The surface this nanobody covers is a patch of strands and flanking loops on an RNA-binding protein from Hyphomicrobiales. Valines, threonines and an alanine offer low, largely nonpolar ground, with arginines, a histidine and a glutamate nearby. Every structure and outcome here is computed, so effects on binding are plausible estimates rather than measurements.

The target, possibly one domain of the protein: MGNERQRIDKWLWHARIVRTRSDAARLVEAGHTRVNGQRVTAPGHALRLGDVVTVALDRSVRVIEVAGFCERRGSPRDAVVTYRSLEPGA

The starting nanobody: EVQLVESGGGVVQPGGSLRLSCAASGMTLRWFDMAWYRQAAGIERELIASIEADGDIKYVDSVKGRFTISRDNSENTMYLQMNSLRAEDTGLYYCARILFGTGLPDYWGQGTLVTVSS

At the start, the binder's CDR1 loop sets W31 against the target's N36, V52 and V63, lays F32 on target V63 and E87, and pairs D33 with target R34 in a salt bridge. In CDR3, L99 rests on target V61, while F100 covers target H32, T33, R34, R39, T54 and A56. All substitutions are in the binder, and each round starts from the best design so far.

Round 1 makes F100V and G101L in CDR3, and the pair comes out behind the start in the prediction. The binder can no longer be placed with confidence. Valine may cover too little of the ring's broad footprint, or leucine may crowd target A56, which the glycine only grazes.

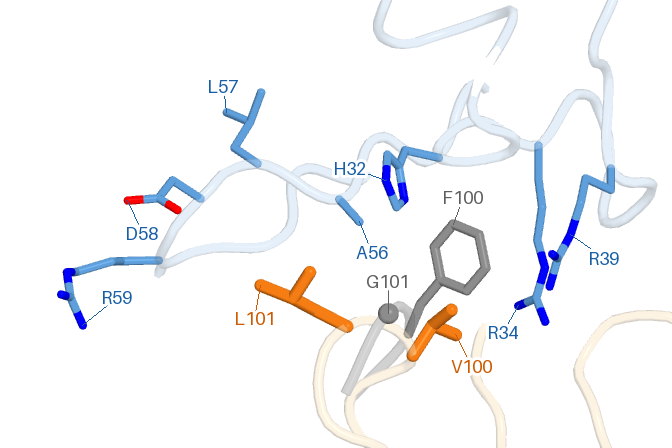
F100V and G101L are laid onto the earlier pose, with old side chains gray, new ones orange, and target residues including H32, R34 and A56 blue. Each close-up shows one of several predicted models, with close polar atoms joined by dashes; the text follows the consensus of the predictions, so the two can differ.

Round 2, with D33Y in CDR1 and E52W in CDR2, also falls behind. Both acids sit near target R34, one in the salt bridge and one just brushing it, and with aromatics in their place no reliable pose emerges. Losing negative charge beside an arginine is a likely cause.

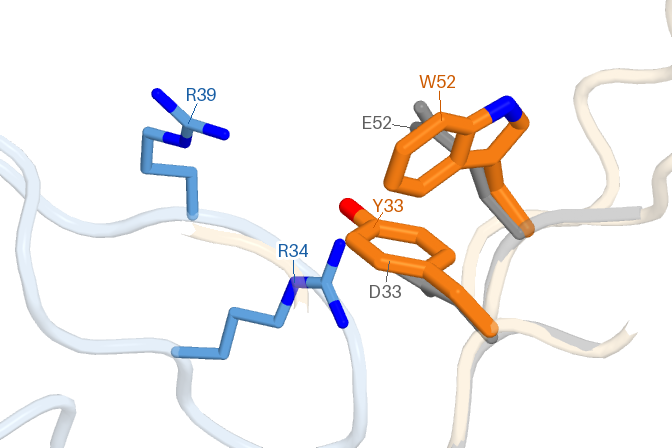
D33Y and E52W are overlaid on the earlier pose beside target R34 and R39.

In round 3, G26M in CDR1 comes out about level and is not kept. Methionine, like glycine, only skims target P88, so the longer chain seems to find little to hold. Elsewhere, binder F32 loses its contact with target E87.

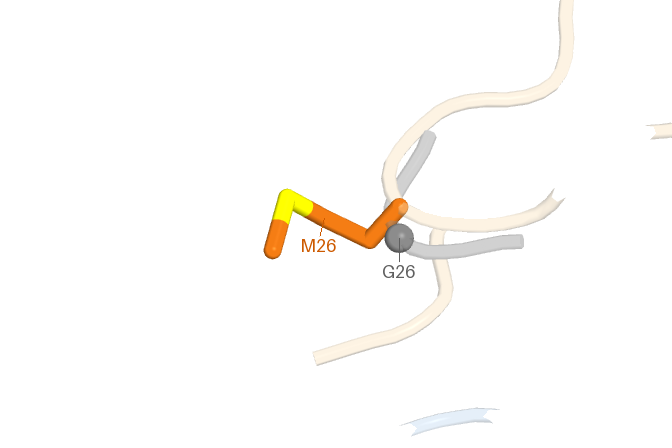
G26M is shown with no target residue close enough to draw.

Round 4 combines M27L and W31L in CDR1, and the prediction puts it behind. No dependable pose results. Binder M27 has no steady contact to lose, whereas W31 spreads across target N36, V52 and V63. Leucine may be too small to replace it, though the two substitutions are not separated.

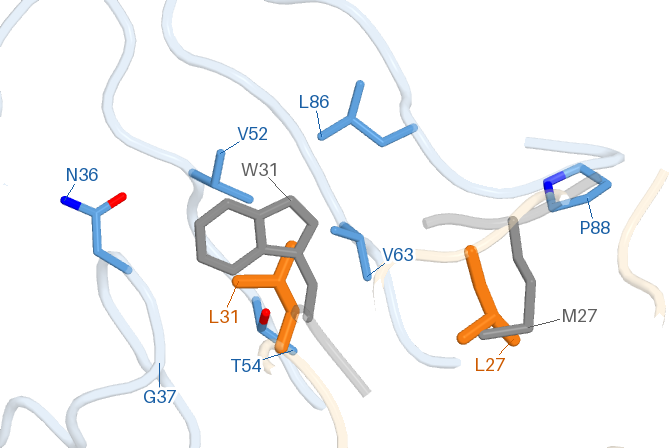
M27L and W31L appear with target residues including N36, V52, V63 and P88.

Round 5 tries F100S alone and lands behind. The ring lying across the target from H32 to A56 gives way to a small hydroxyl side chain, and the binder's placement becomes uncertain. As round 1 also suggests, this position seems to need a broad nonpolar face.

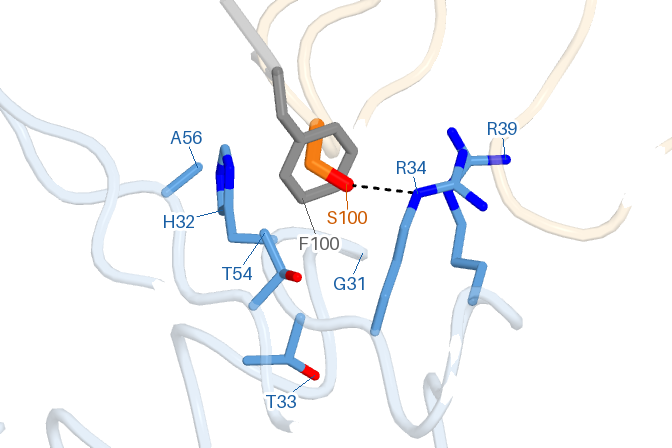
F100S is seen among target H32, T33, R34, R39, T54 and A56.

Round 6 makes G101V in CDR3, which comes out far ahead in the prediction and becomes the best design so far. Where glycine hardly reaches target A56, valine nestles against both A56 and H32. Binder T28 gains a hydrogen bond to the backbone of target L86, and the backbone of binder F100 gains one to target R39. Binder F32 takes over packing on target V61 from L99. The branched side chain probably fills a gap and stiffens the loop.

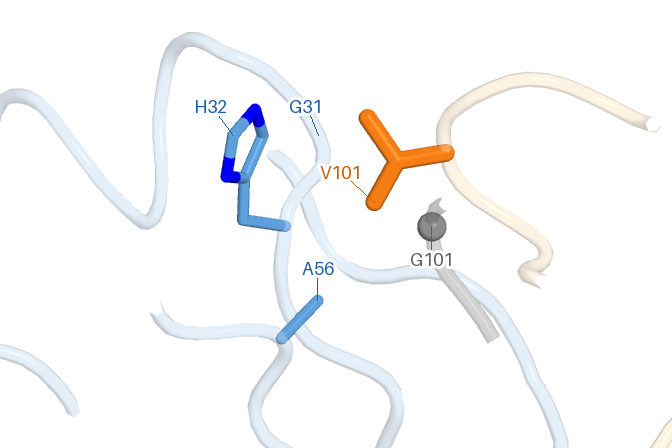
G101V sits beside target G31, H32 and A56.

With V101 carried forward, round 7 tests W31Y and finishes far behind. Tyrosine keeps target V52 and V63 and reaches L86, but gives up the N36 and G37 loop that tryptophan covers. The larger double ring appears necessary to span both that loop and the valines.

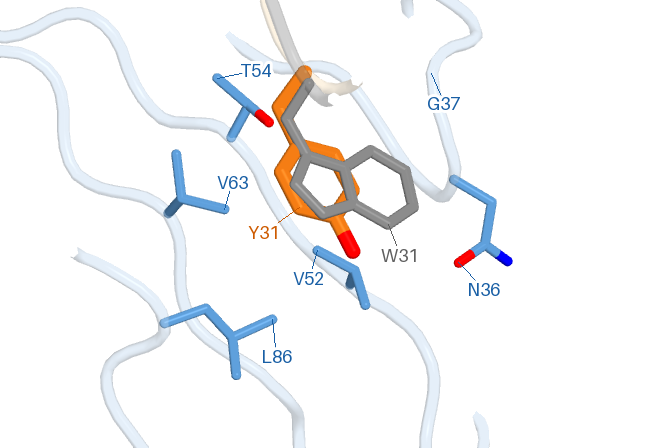
W31Y is shown with target N36, G37, V52, V63 and L86.

Round 8 pairs M27F with W31Y, and it too comes out far behind. Beyond losing the tryptophan, it puts a rigid ring where methionine lightly touches target E87 and P88. Unlike W31Y alone, this variant has no trustworthy pose, hinting that phenylalanine adds trouble of its own.

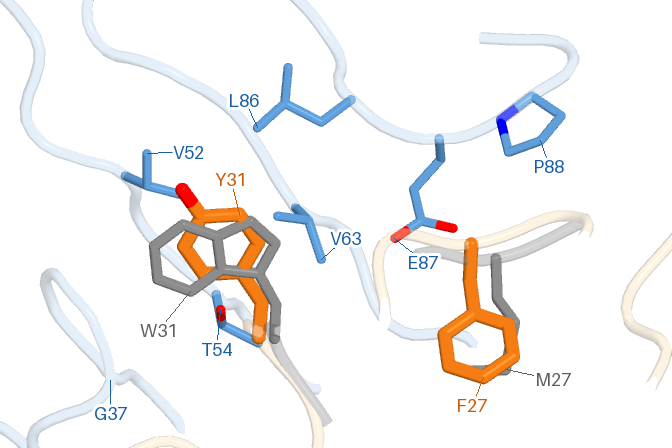
M27F and W31Y appear near target V52, V63, E87 and P88.

In round 9, T28Y in CDR1 and F100N in CDR3 leave the design far behind. The threonine that bonds to target L86 is gone, and a small polar amide replaces the ring over target H32, T54 and A56. Either loss could explain why the complex is no longer confidently modelled.

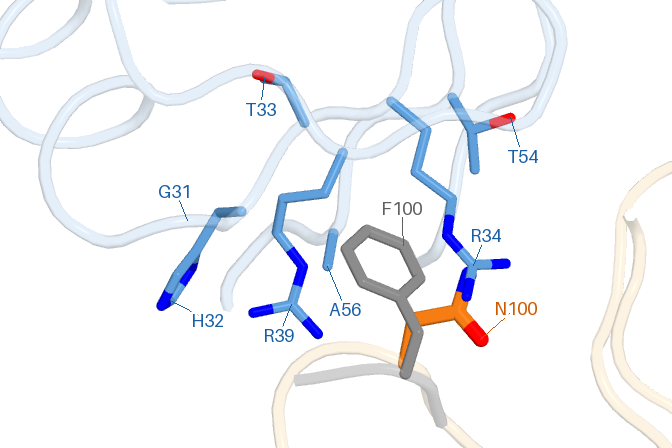
F100N is laid onto the earlier pose among target H32, R34, R39, T54 and A56.

Round 10 makes M27D, which the prediction places far behind. The binder finds no convincing position, a large effect that methionine's faint contacts with target E87 and P88 do not explain. Aspartate might be repelled by E87, or methionine might help support the shape of CDR1.

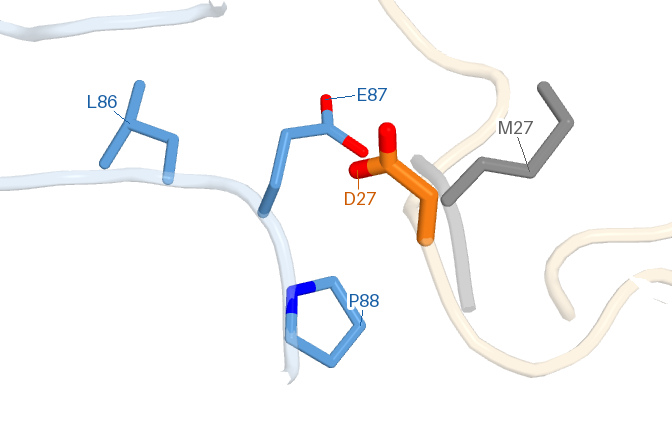
M27D is overlaid on the earlier pose near target L86, E87 and P88.

D33E, in round 11, likewise comes out far behind. Glutamate keeps the charge that aspartate brings to the salt bridge with target R34, yet no secure pose remains. The difference is a single methylene group, so side-chain length evidently matters here, and charge alone seems insufficient.

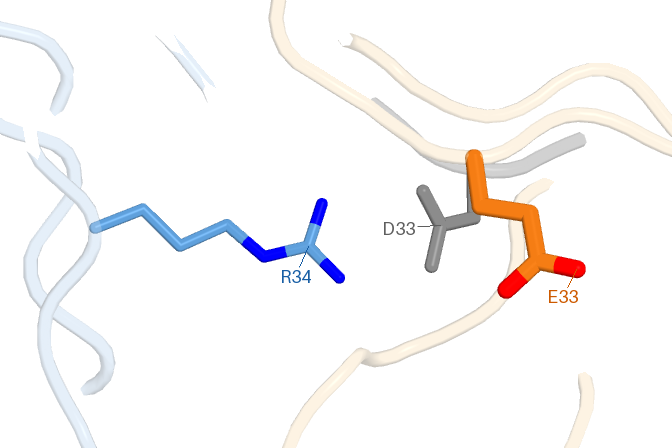
D33E is shown beside target R34.

Round 12 brings G26K in CDR1 and L99H in CDR3, which come out ahead and are both kept. The contacts offer little explanation. Lysine grazes target P88 where glycine grazes E87 and P88, and histidine brushes target A56 and V61 just as leucine does. A positive charge near E87 might help, but neither substitution can claim the gain alone.

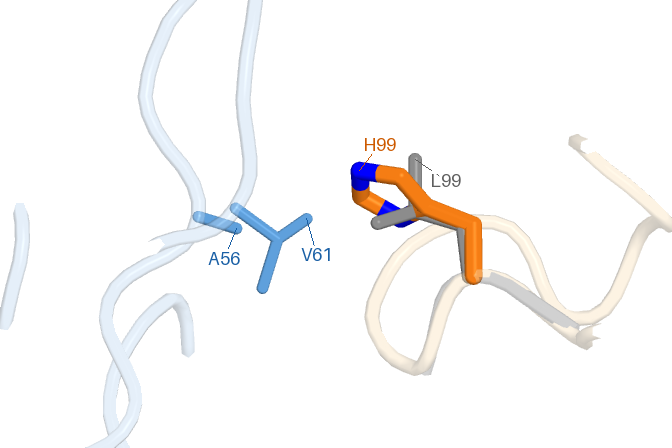
L99H appears with target A56 and V61.

Round 13 makes T28R and W31M in CDR1 and falls far behind the new best design so far. Long, flexible chains replace the threonine bonded to target L86 and the flat ring on target N36, G37, V52 and V63. The pose becomes unreliable, perhaps because neither chain reproduces the shape it replaces.

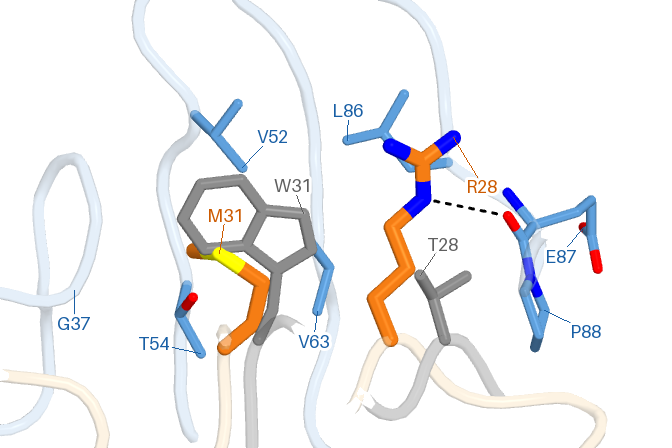
T28R and W31M are seen with target G37, V52, V63, L86 and E87.

In round 14, K26G with W31Y comes out behind in the prediction. The restored glycine skims target E87 as well as P88, while tyrosine again trades target N36 and G37 for L86. That trade echoes round 7 and probably contributes, leaving the lysine's own worth unsettled.

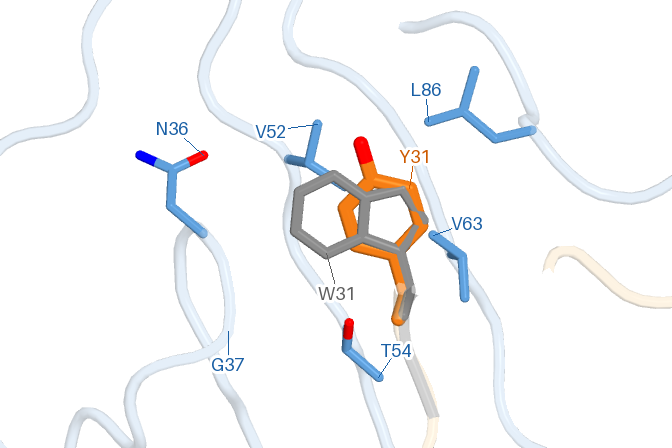
W31Y is drawn among target N36, G37, V52, V63 and L86.

Round 15 joins W31Y to V101P and ends far behind. Proline lies against target H32 and A56, where valine at this stage holds only H32, but tyrosine once more lets go of target N36 and G37. The added contact does not rescue the design, and proline's constrained backbone may carry its own cost.

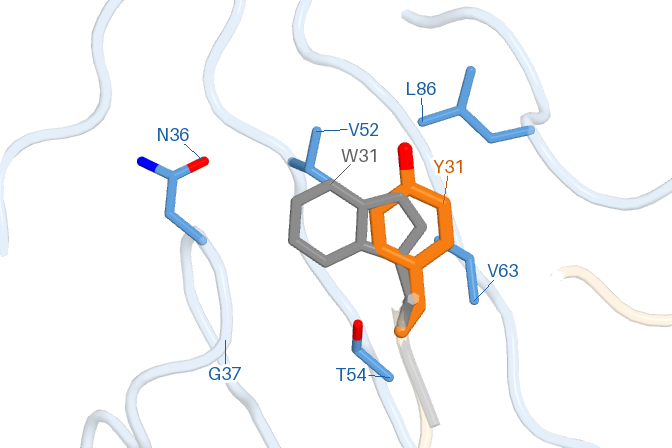
W31Y appears alongside target N36, G37, V52, T54 and V63.

Round 16 makes T28I and F32Y in CDR1, and the pair comes out ahead, becoming the best design so far. Isoleucine gives up threonine's hydrogen bond to target L86, but packs against L86 and E87 and bonds to E87 through its own backbone. Tyrosine keeps phenylalanine's hold on target V61 and V63 while adding packing and a hydrogen bond to E87. Together they plausibly secure this target loop, though their shares are unknown.

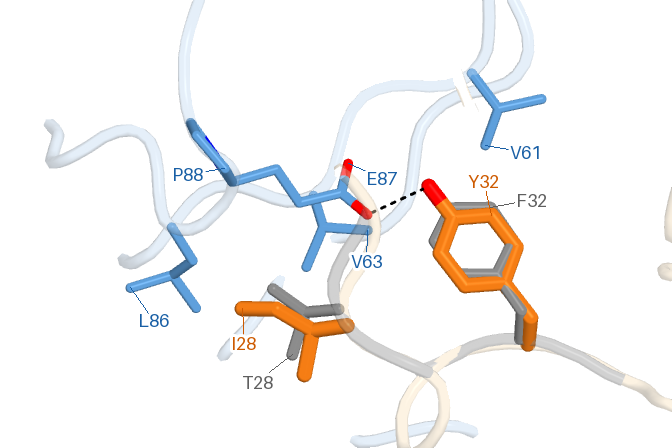
T28I and F32Y are shown with target V61, V63, L86, E87 and P88.

Round 17 tries M27R, which slips behind. Methionine's light touch on target E87 disappears, and arginine finds no steady partner despite its opposite charge. Binder H99 gains packing on target V61, but binder I28 loses its backbone bond to E87. With aspartate also faring poorly, position 27 seems to prefer an uncharged side chain that supports the loop.

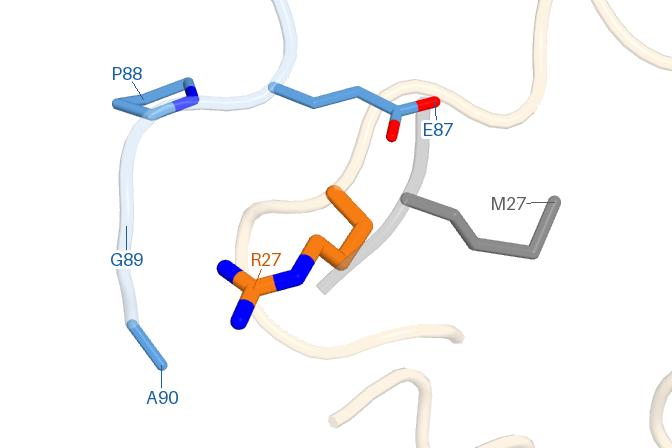
M27R is seen near target E87, P88, G89 and A90.

In round 18, L104E in CDR3 comes out about even and is not carried forward. Neither leucine nor glutamate makes lasting contact with the target, which fits the lack of change.

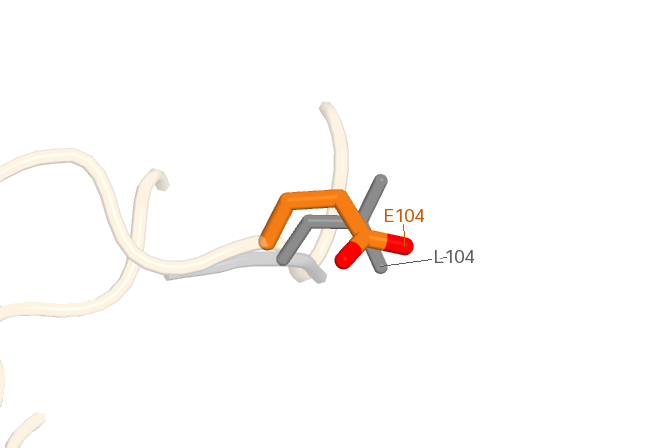
L104E is shown with no target residue within drawing distance.

The overall best is the round 16 design, which carries G26K, T28I, F32Y, L99H and G101V. It comes out far ahead of the start in the prediction, with a confidently modelled interface.

Its sequence: EVQLVESGGGVVQPGGSLRLSCAASKMILRWYDMAWYRQAAGIERELIASIEADGDIKYVDSVKGRFTISRDNSENTMYLQMNSLRAEDTGLYYCARIHFVTGLPDYWGQGTLVTVSS

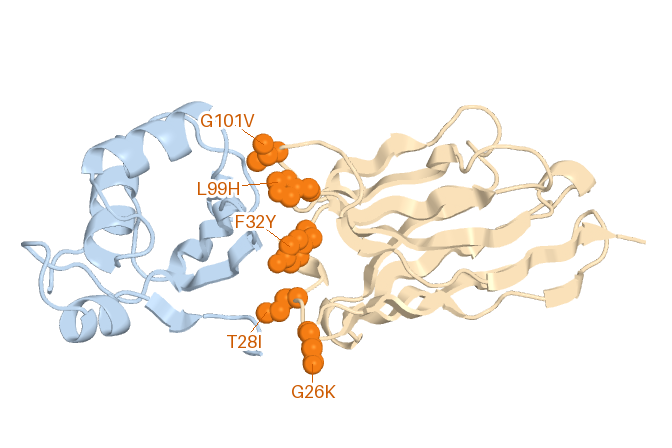
The whole final complex shows the target in pale blue and the binder in pale orange, with side chains that differ from the start as orange spheres.

The predictions favor a binder that grips this target with CDR1 and CDR3 together. They call for tryptophan at 31 to span target N36, G37, V52 and V63, a short acid at 33 to meet target R34, and phenylalanine at 100 to cover the patch around target H32, T54 and A56. A compact valine at 101, against target H32, gives the clearest gain. Isoleucine at 28 and tyrosine at 32 are favored as a pair, combining packing with hydrogen bonds at target E87, and so are lysine at 26 and histidine at 99, for less evident reasons. The predictions argue against shrinking the aromatics at binder positions 31 and 100, lengthening or replacing the aspartate at 33, and putting either charge at 27, where methionine is best left in place.